The target was a sensor histidine kinase from Dehalococcoides, or possibly a single domain of it. Its binding site spanned a helical face, the adjoining strands and nearby loops.

Target sequence: MKLTGMSAELTTDKTAPIPKPVAEVLYRIFHEAIWNAQRHSKASHIDVILKIVENGVRLAVIDDGCGFNLYKSLQSGKFGGLKSMRRRAELMGGSFNIESEIGKGTSIEVFIPFSVG

The starting binder was a 118-residue nanobody: QVQLQESGGGLVQPGGSLRLSCIASGRTDFILIMGWFRQVPGKERTFVSGITDMFGATYYVNSVKGRFTISRDRAKNTVYLQMNSLKPEDTAVYYCAALYLLTAATYWGQGTQVTVSS

Here is the predicted structure of the unmutated complex.
Amino acid sequence: MKLTGMSAELTTDKTAPIPKPVAEVLYRIFHEAIWNAQRHSKASHIDVILKIVENGVRLAVIDDGCGFNLYKSLQSGKFGGLKSMRRRAELMGGSFNIESEIGKGTSIEVFIPFSVG
Amino acid sequence: QVQLQESGGGLVQPGGSLRLSCIASGRTDFILIMGWFRQVPGKERTFVSGITDMFGATYYVNSVKGRFTISRDRAKNTVYLQMNSLKPEDTAVYYCAALYLLTAATYWGQGTQVTVSS
Repeated sequence: MKLTGMSAELTTDKTAPIPKPVAEVLYRIFHEAIWNAQRHSKASHIDVILKIVENGVRLAVIDDGCGFNLYKSLQSGKFGGLKSMRRRAELMGGSFNIESEIGKGTSIEVFIPFSVG
Repeated sequence: QVQLQESGGGLVQPGGSLRLSCIASGRTDFILIMGWFRQVPGKERTFVSGITDMFGATYYVNSVKGRFTISRDRAKNTVYLQMNSLKPEDTAVYYCAALYLLTAATYWGQGTQVTVSS
């Protein structure tokens, strides 16, 4: 089945250097989030938001797809990338937040501070 | 940091085809998404199509679904937009765009004109 017709919106507001170790973590989290959205959500639209904040960077990937039961998925481990994404963010001193409900899509937000280590 | 150069625009009759190319150069190792936007004079740029770096996931606005195909040659850092069954409403300046992670910025090419008229 072709997934043609799905769109994306990219949002940034200011430019600043991102340390390479932080960028490597965000790169992996981004692609895992996109992979899950494309495989599981039947979304028609995805927003990618990348913002520099005071001492770090936030990345959000938000889809309007079918969503899933977050609590059940965490208990079963079936959404395998979630624990990996959270661990990567937390090892960098950051945070990882996910919200998903059946019928309401999925929102993944990660924050990673610049001063890690 | 990232430099983008488009090519392939031109004048074509309705129903015709064009293939746009965008070569990325400079610091390309943290591009998240490359894609195409288009702009009609007096209006904002609007999304056309995009492709993600690692897994090559593709996205299209509904109005080009089934007519346009985005693809990529990773070895050449080049993204293509195959535009078939062109319509007058596809007339616009087409811009290549790249979301670059190391600066949290979107980089744009200079644009290439696509004109569809009889």

Numbering is sequential along each chain and follows no antibody scheme. All structures, and every gain, loss or neutral effect described, were computed rather than measured.

## Step 1: M54L

Met54, in the binder's CDR2 loop, lay against target Tyr27 and His31 and made a backbone hydrogen bond to the latter. All told, the M54L variant was predicted to bind about as well as the starting design. Leucine touched both rings, though the hydrogen bond and a contact between binder Leu102 and target Ala23 disappeared. Either hydrophobic side chain apparently sufficed, and the edit was not kept.

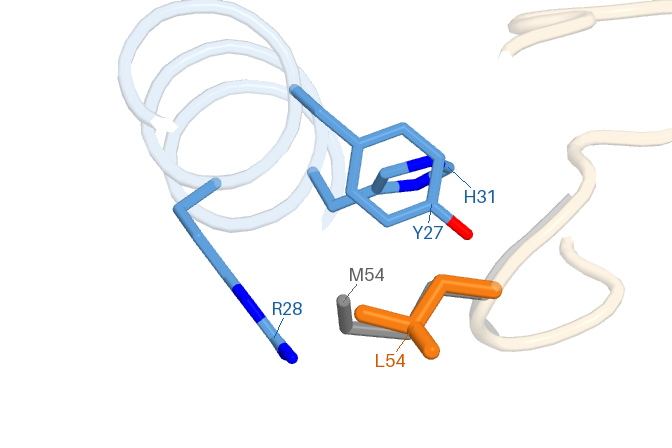
M54L is shown beside target Tyr27, Arg28 and His31, with the old side chain gray, the new one orange and target residues blue. Each close-up shows one of several predicted models, with close polar atoms joined by dashes; some don't hold up in repeat predictions, and the text doesn't count them.

## Step 2: D53P

CDR2 Asp53 rested against target Tyr27 and hydrogen-bonded to it. D53P was classed as affinity-reducing in the prediction. The variant could not be placed reliably, but proline cannot reproduce aspartate's hydrogen bonding and may also have strained the loop.

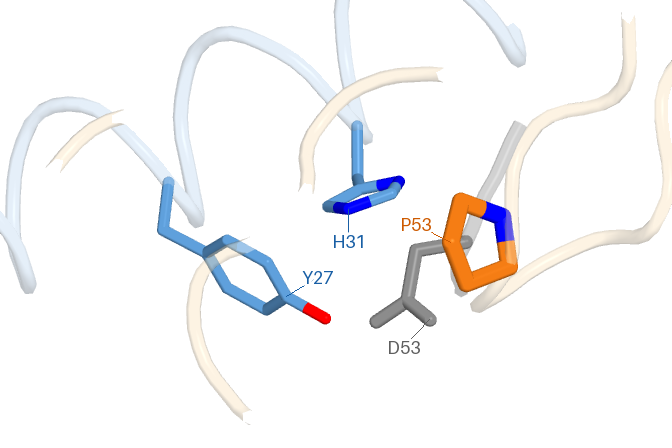
D53P is shown with target Tyr27 and His31.

## Step 3: L101E, L102F and A105Y

In CDR3, Leu101 sat among target Ala23, Leu26, Tyr27 and Leu50. Binder Leu102 touched target Lys20 and Ala23 and paired its backbone with Ile18, while binder Ala105 met target Thr15. Relative to the best design so far, the edits were predicted to strongly disfavor complex formation. No dependable pose emerged. Burying a charge at position 101 was a plausible cause, although no edit was isolated.

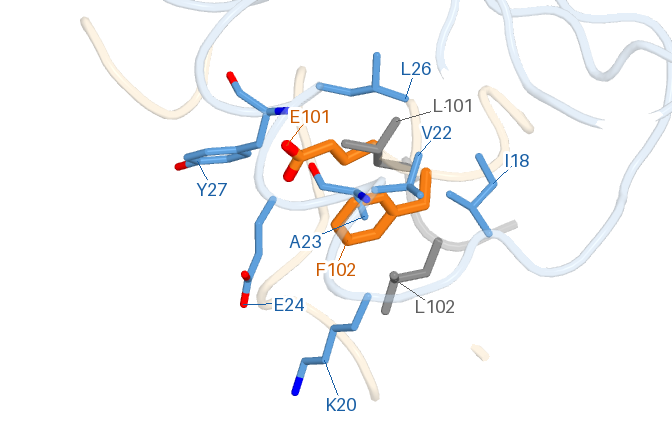
L101E and L102F are overlaid on the earlier pose, near target Ile18, Lys20, Ala23, Leu26 and Tyr27.

## Step 4: D29Y

CDR1 Asp29 only grazed target Lys20. The D29Y variant was predicted to bind far more weakly. Its placement was uncertain, and so slight a contact did not explain the loss, though aspartate may have attracted the lysine or supported the loop's shape.

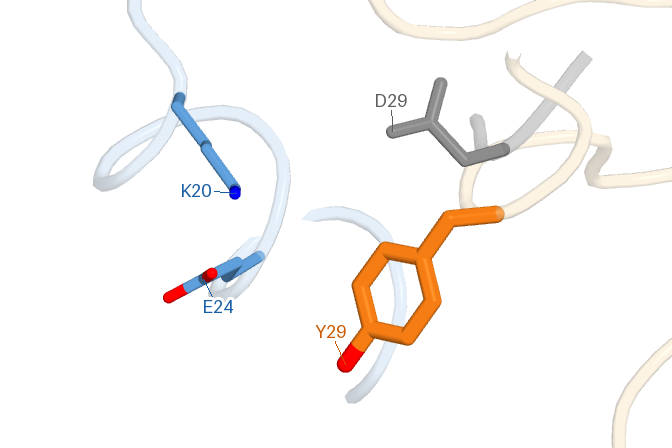
D29Y is shown with target Lys20 and Glu24.

## Step 5: M54L, F55D and Y59F

In CDR2, Met54 contacted target Tyr27 and His31, Phe55 met target His31 and Trp35, and Tyr59 lay against target Met6, Ser7, Ala8, Ile34 and Ile46. The combination was computed to be affinity-enhancing, and all three edits were carried forward.

Leu54 retained both neighbors, Asp55 hydrogen-bonded to target His31, and Phe59 kept the old contacts except Ser7. Removing a hydroxyl may have suited that nonpolar patch. Because M54L alone had been neutral, the gain probably involved F55D, Y59F or both.

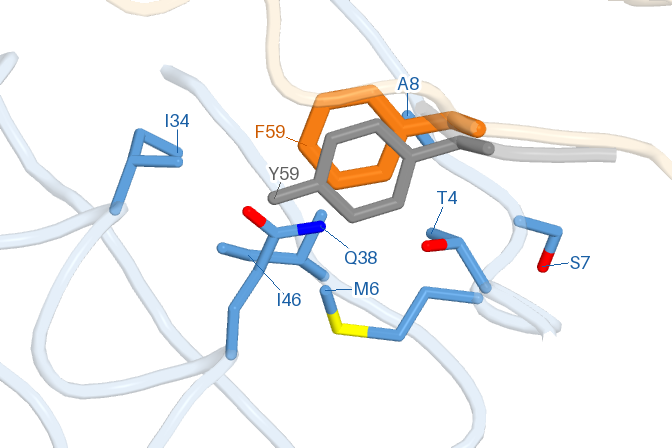
Y59F is shown with target Met6, Ser7, Ala8, Ile34 and Ile46.

## Step 6: L32F, L54T and A57M

CDR1 Leu32 pressed against target Tyr27 and Phe30. In CDR2, Leu54 met target Tyr27 and His31, and Ala57 skimmed target Ile34 and Gln38. Against the best design so far, these edits strongly disfavored the modelled complex. The binding geometry was unresolved; crowding at position 32 or lost packing at 54 could have contributed.

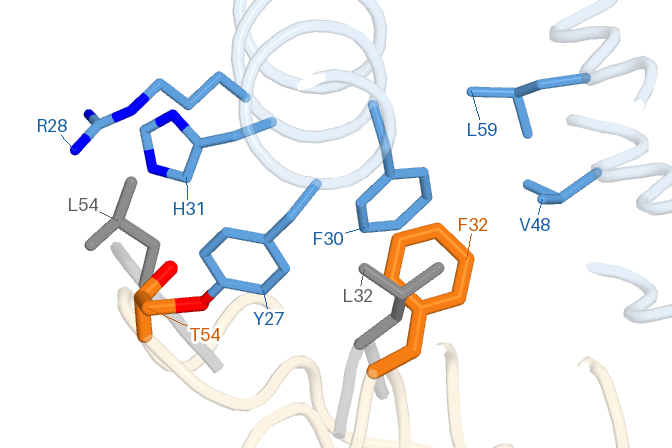
L32F and L54T are shown with target Tyr27, Phe30 and His31.

## Step 7: T106I

CDR3 Thr106 made only marginal contact with target Thr12. Overall, the T106I variant was predicted to bind much more strongly, and the edit was kept. Isoleucine settled against target Leu10 and Thr12, while binder Ala105 lost contact with target Thr15. The larger, nonpolar side chain probably covered the strand leucine better than threonine could.

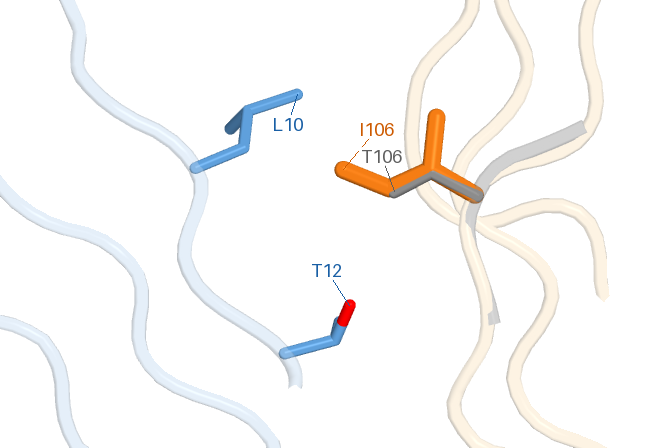
T106I is shown with target Leu10 and Thr12.

## Step 8: D55P, A57F and F59Y

Binder Asp55 now only brushed target His31 and Trp35, as Ala57 did target Ile34 and Gln38. Binder Phe59 lay against target Met6, Ala8, Ile34 and Ile46. The predicted effect of the edits was affinity-reducing.

Pro55 met target Trp35, and Phe57 reached target Ile34, Trp35 and Gln38. Tyr59 hydrogen-bonded to that glutamine but left Ile34, and binder Leu54 lost its packing against target Tyr27 and His31. The new contacts may have pulled the loop away from more useful ones.

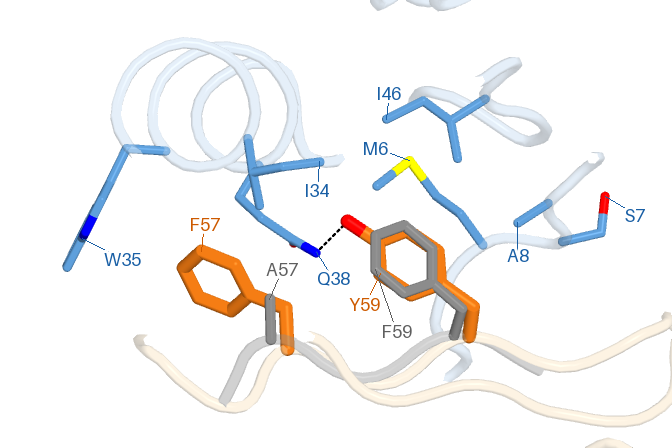
F59Y and A57F are shown with target Met6, Ala8, Ile34, Trp35, Gln38 and Ile46.

## Step 9: T58P

CDR2 Thr58 lay at the fringe of target Gly5, Met6 and Gln38. Relative to the best design so far, T58P seemed to leave predicted complex formation unaffected, and it was not adopted. Proline made the same faint contacts, suggesting that this side chain contributed little.

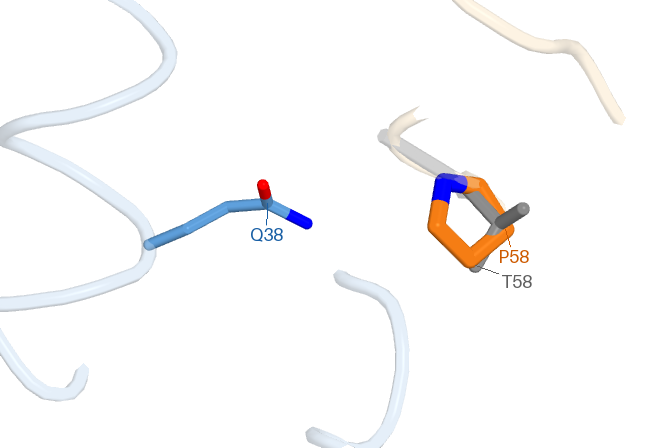
T58P is shown with target Gln38.

## Step 10: D55P, A57V and F59Y

Binder Asp55 and Ala57 lightly touched the target's helical face, and Phe59 occupied its nonpolar patch. Altogether, the variant was expected to bind more weakly. Pro55 met target Ile34 and Trp35, and Val57 met target Ile34 and Gln38, but Tyr59 retained only target Ile46. Binder Leu54 left target Tyr27, and framework Tyr60 lost its backbone hydrogen bond to target Ser7. These losses apparently outweighed the gains, which included new packing by binder Thr52 and Ala105.

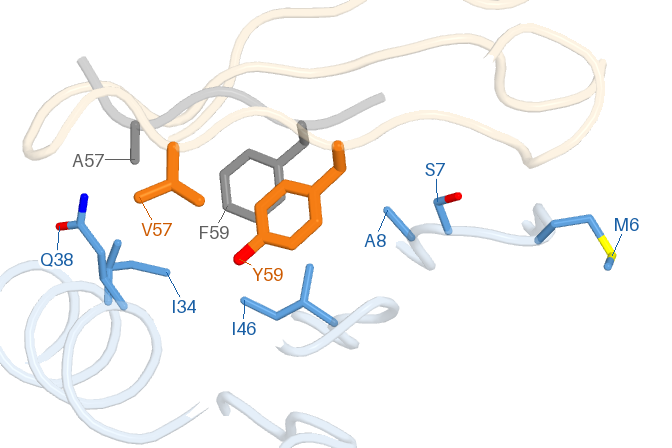
F59Y and A57V are shown with target Met6, Ala8, Ile34, Gln38 and Ile46.

## Step 11: L99D

CDR3 Leu99 was in loose contact with target Thr12, Val48 and Leu50. L99D was computed to be sharply affinity-reducing. No reliable arrangement was found, possibly because aspartate removed leucine's bulk and brought a charge near hydrophobic strand residues.

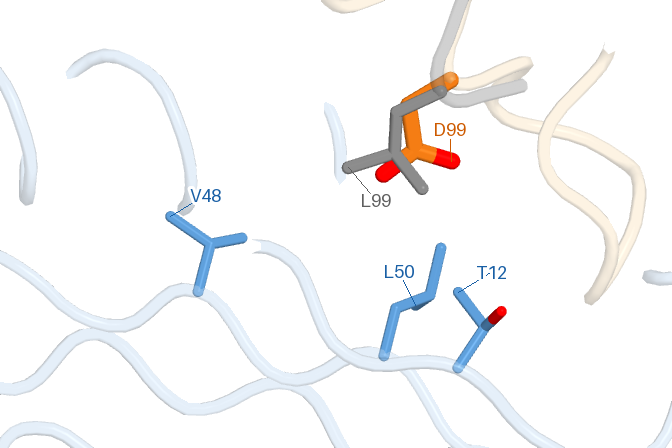
L99D is overlaid on the earlier pose, near target Thr12, Val48 and Leu50.

## Step 12: L32Y

Binder Leu32 rested against target Tyr27 and Phe30. Compared with the best design so far, L32Y was predicted to strongly disfavor association. The variant had no well-defined pose. As with phenylalanine in step 6, an aromatic ring may have been too bulky beside the target's own rings.

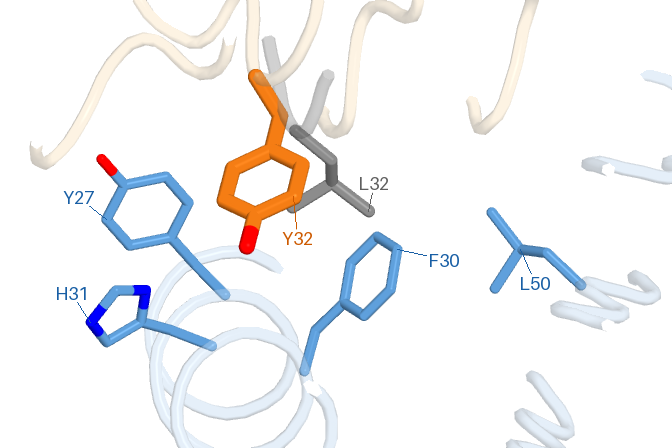
L32Y is shown with target Tyr27, Phe30, His31 and Leu50.

## Step 13: L99I

This edit replaced binder Leu99, just within reach of target Thr12, Val48 and Leu50, with its isomer. All told, the variant was predicted to bind far more weakly. Ile99 contacted target Leu10 and binder Ala105 regained target Thr15, but binder Phe30 left target Tyr27 and binder Tyr60 lost its bond to target Ser7. Together with L99D, this suggested that leucine's shape mattered as well as its hydrophobicity.

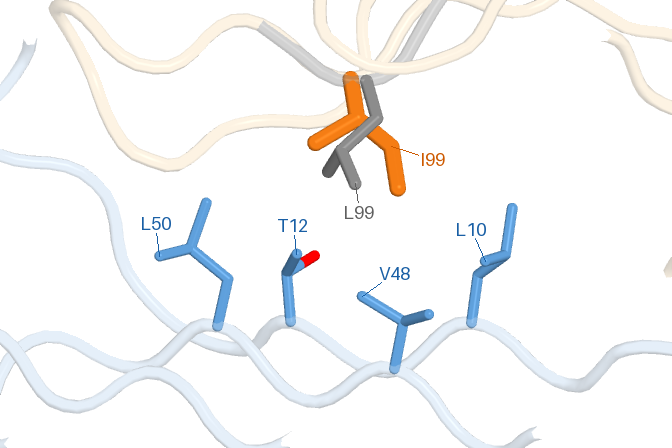
L99I is shown with target Leu10, Thr12, Val48 and Leu50.

## Step 14: L54I, A57P and F59Y

Binder Leu54 touched target Tyr27 and His31, with a backbone hydrogen bond to the latter. Binder Ala57 grazed target Ile34 and Gln38, and Phe59 held its nonpolar patch. The prediction classed the edits as affinity-reducing.

Ile54 kept only the packing against target His31, Pro57 met target Ile34 and Gln38, and Tyr59 traded target Ile34 for Ser7. Every variant restoring Tyr59 had fared worse, but each also altered position 57, so their effects could not be separated.

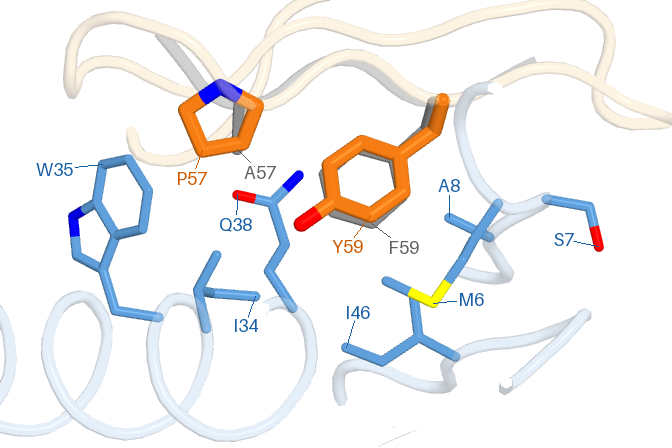
F59Y and A57P are shown with target Met6, Ser7, Ala8, Ile34, Gln38 and Ile46.

## Step 15: D53S, L99I and T103M

Binder Asp53 hydrogen-bonded to target Tyr27, Leu99 skirted target Thr12, Val48 and Leu50, and CDR3 Thr103 paired its backbone with target Ala16. Relative to the best design so far, the edits strongly disfavored the modelled complex.

Ser53 lost the hydrogen bond, Ile99 met target Leu10, and Met103 kept its backbone pairing while reaching target Thr15 and Pro17. Framework Lys65 lost a hydrogen bond to target Gly5. L99I alone could account for a large loss, leaving the other edits' effects unclear.

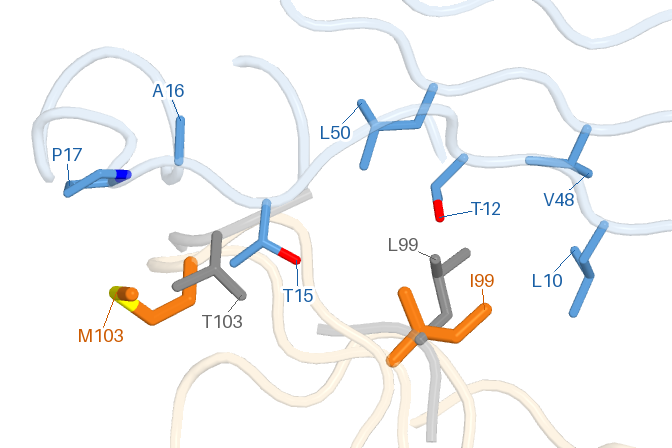
T103M and L99I are shown with target Leu10, Thr12, Thr15, Ala16 and Pro17.

## Step 16: I106Y

Binder Ile106 lay against target Leu10 and Thr12. I106Y was predicted to be severely affinity-reducing. Tyrosine scarcely reached Leu10, and binder Phe30, Phe47 and Tyr60 lost interactions with target Tyr27, Ala8 and Ser7, respectively. The ring probably fitted poorly and shifted the binder.

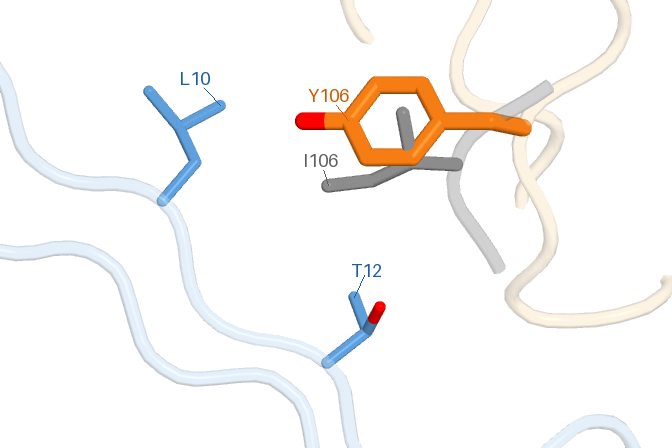
I106Y is shown with target Leu10 and Thr12.

## Final design and target preferences

The best design came from step 7 and carried M54L, F55D, Y59F and T106I. It was predicted to bind far better than the starting design, with a confidently modelled interface.

Final sequence: QVQLQESGGGLVQPGGSLRLSCIASGRTDFILIMGWFRQVPGKERTFVSGITDLDGATFYVNSVKGRFTISRDRAKNTVYLQMNSLKPEDTAVYYCAALYLLTAAIYWGQGTQVTVSS

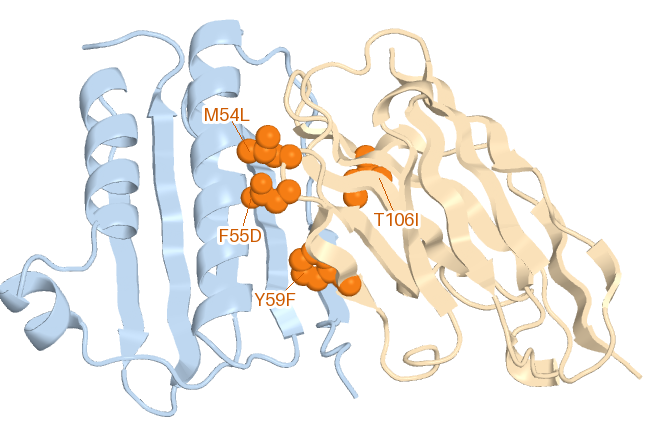
The final complex is shown with the target pale blue, the binder pale orange and side chains that differ from the start as orange spheres.

The predictions favored closely fitting hydrophobic side chains on the binder: isoleucine at 106 against target Leu10 and Thr12, leucine at 99, and leucines at 32 and 101 around target Tyr27. In CDR2, they favored Asp53 hydrogen-bonded to that tyrosine, leucine or methionine at 54, and the combination of Asp55, a small Ala57 and Phe59 on the nonpolar patch. Backbone hydrogen bonds from binder Tyr60, Leu102 and Thr103 also held the modelled interface.

The predictions disfavored tyrosine at binder positions 29, 32 and 106, proline at 53, aspartate or isoleucine at 99, and probably a charge at 101. Extra contacts around positions 55 and 57 brought no predicted benefit when existing packing was lost with them.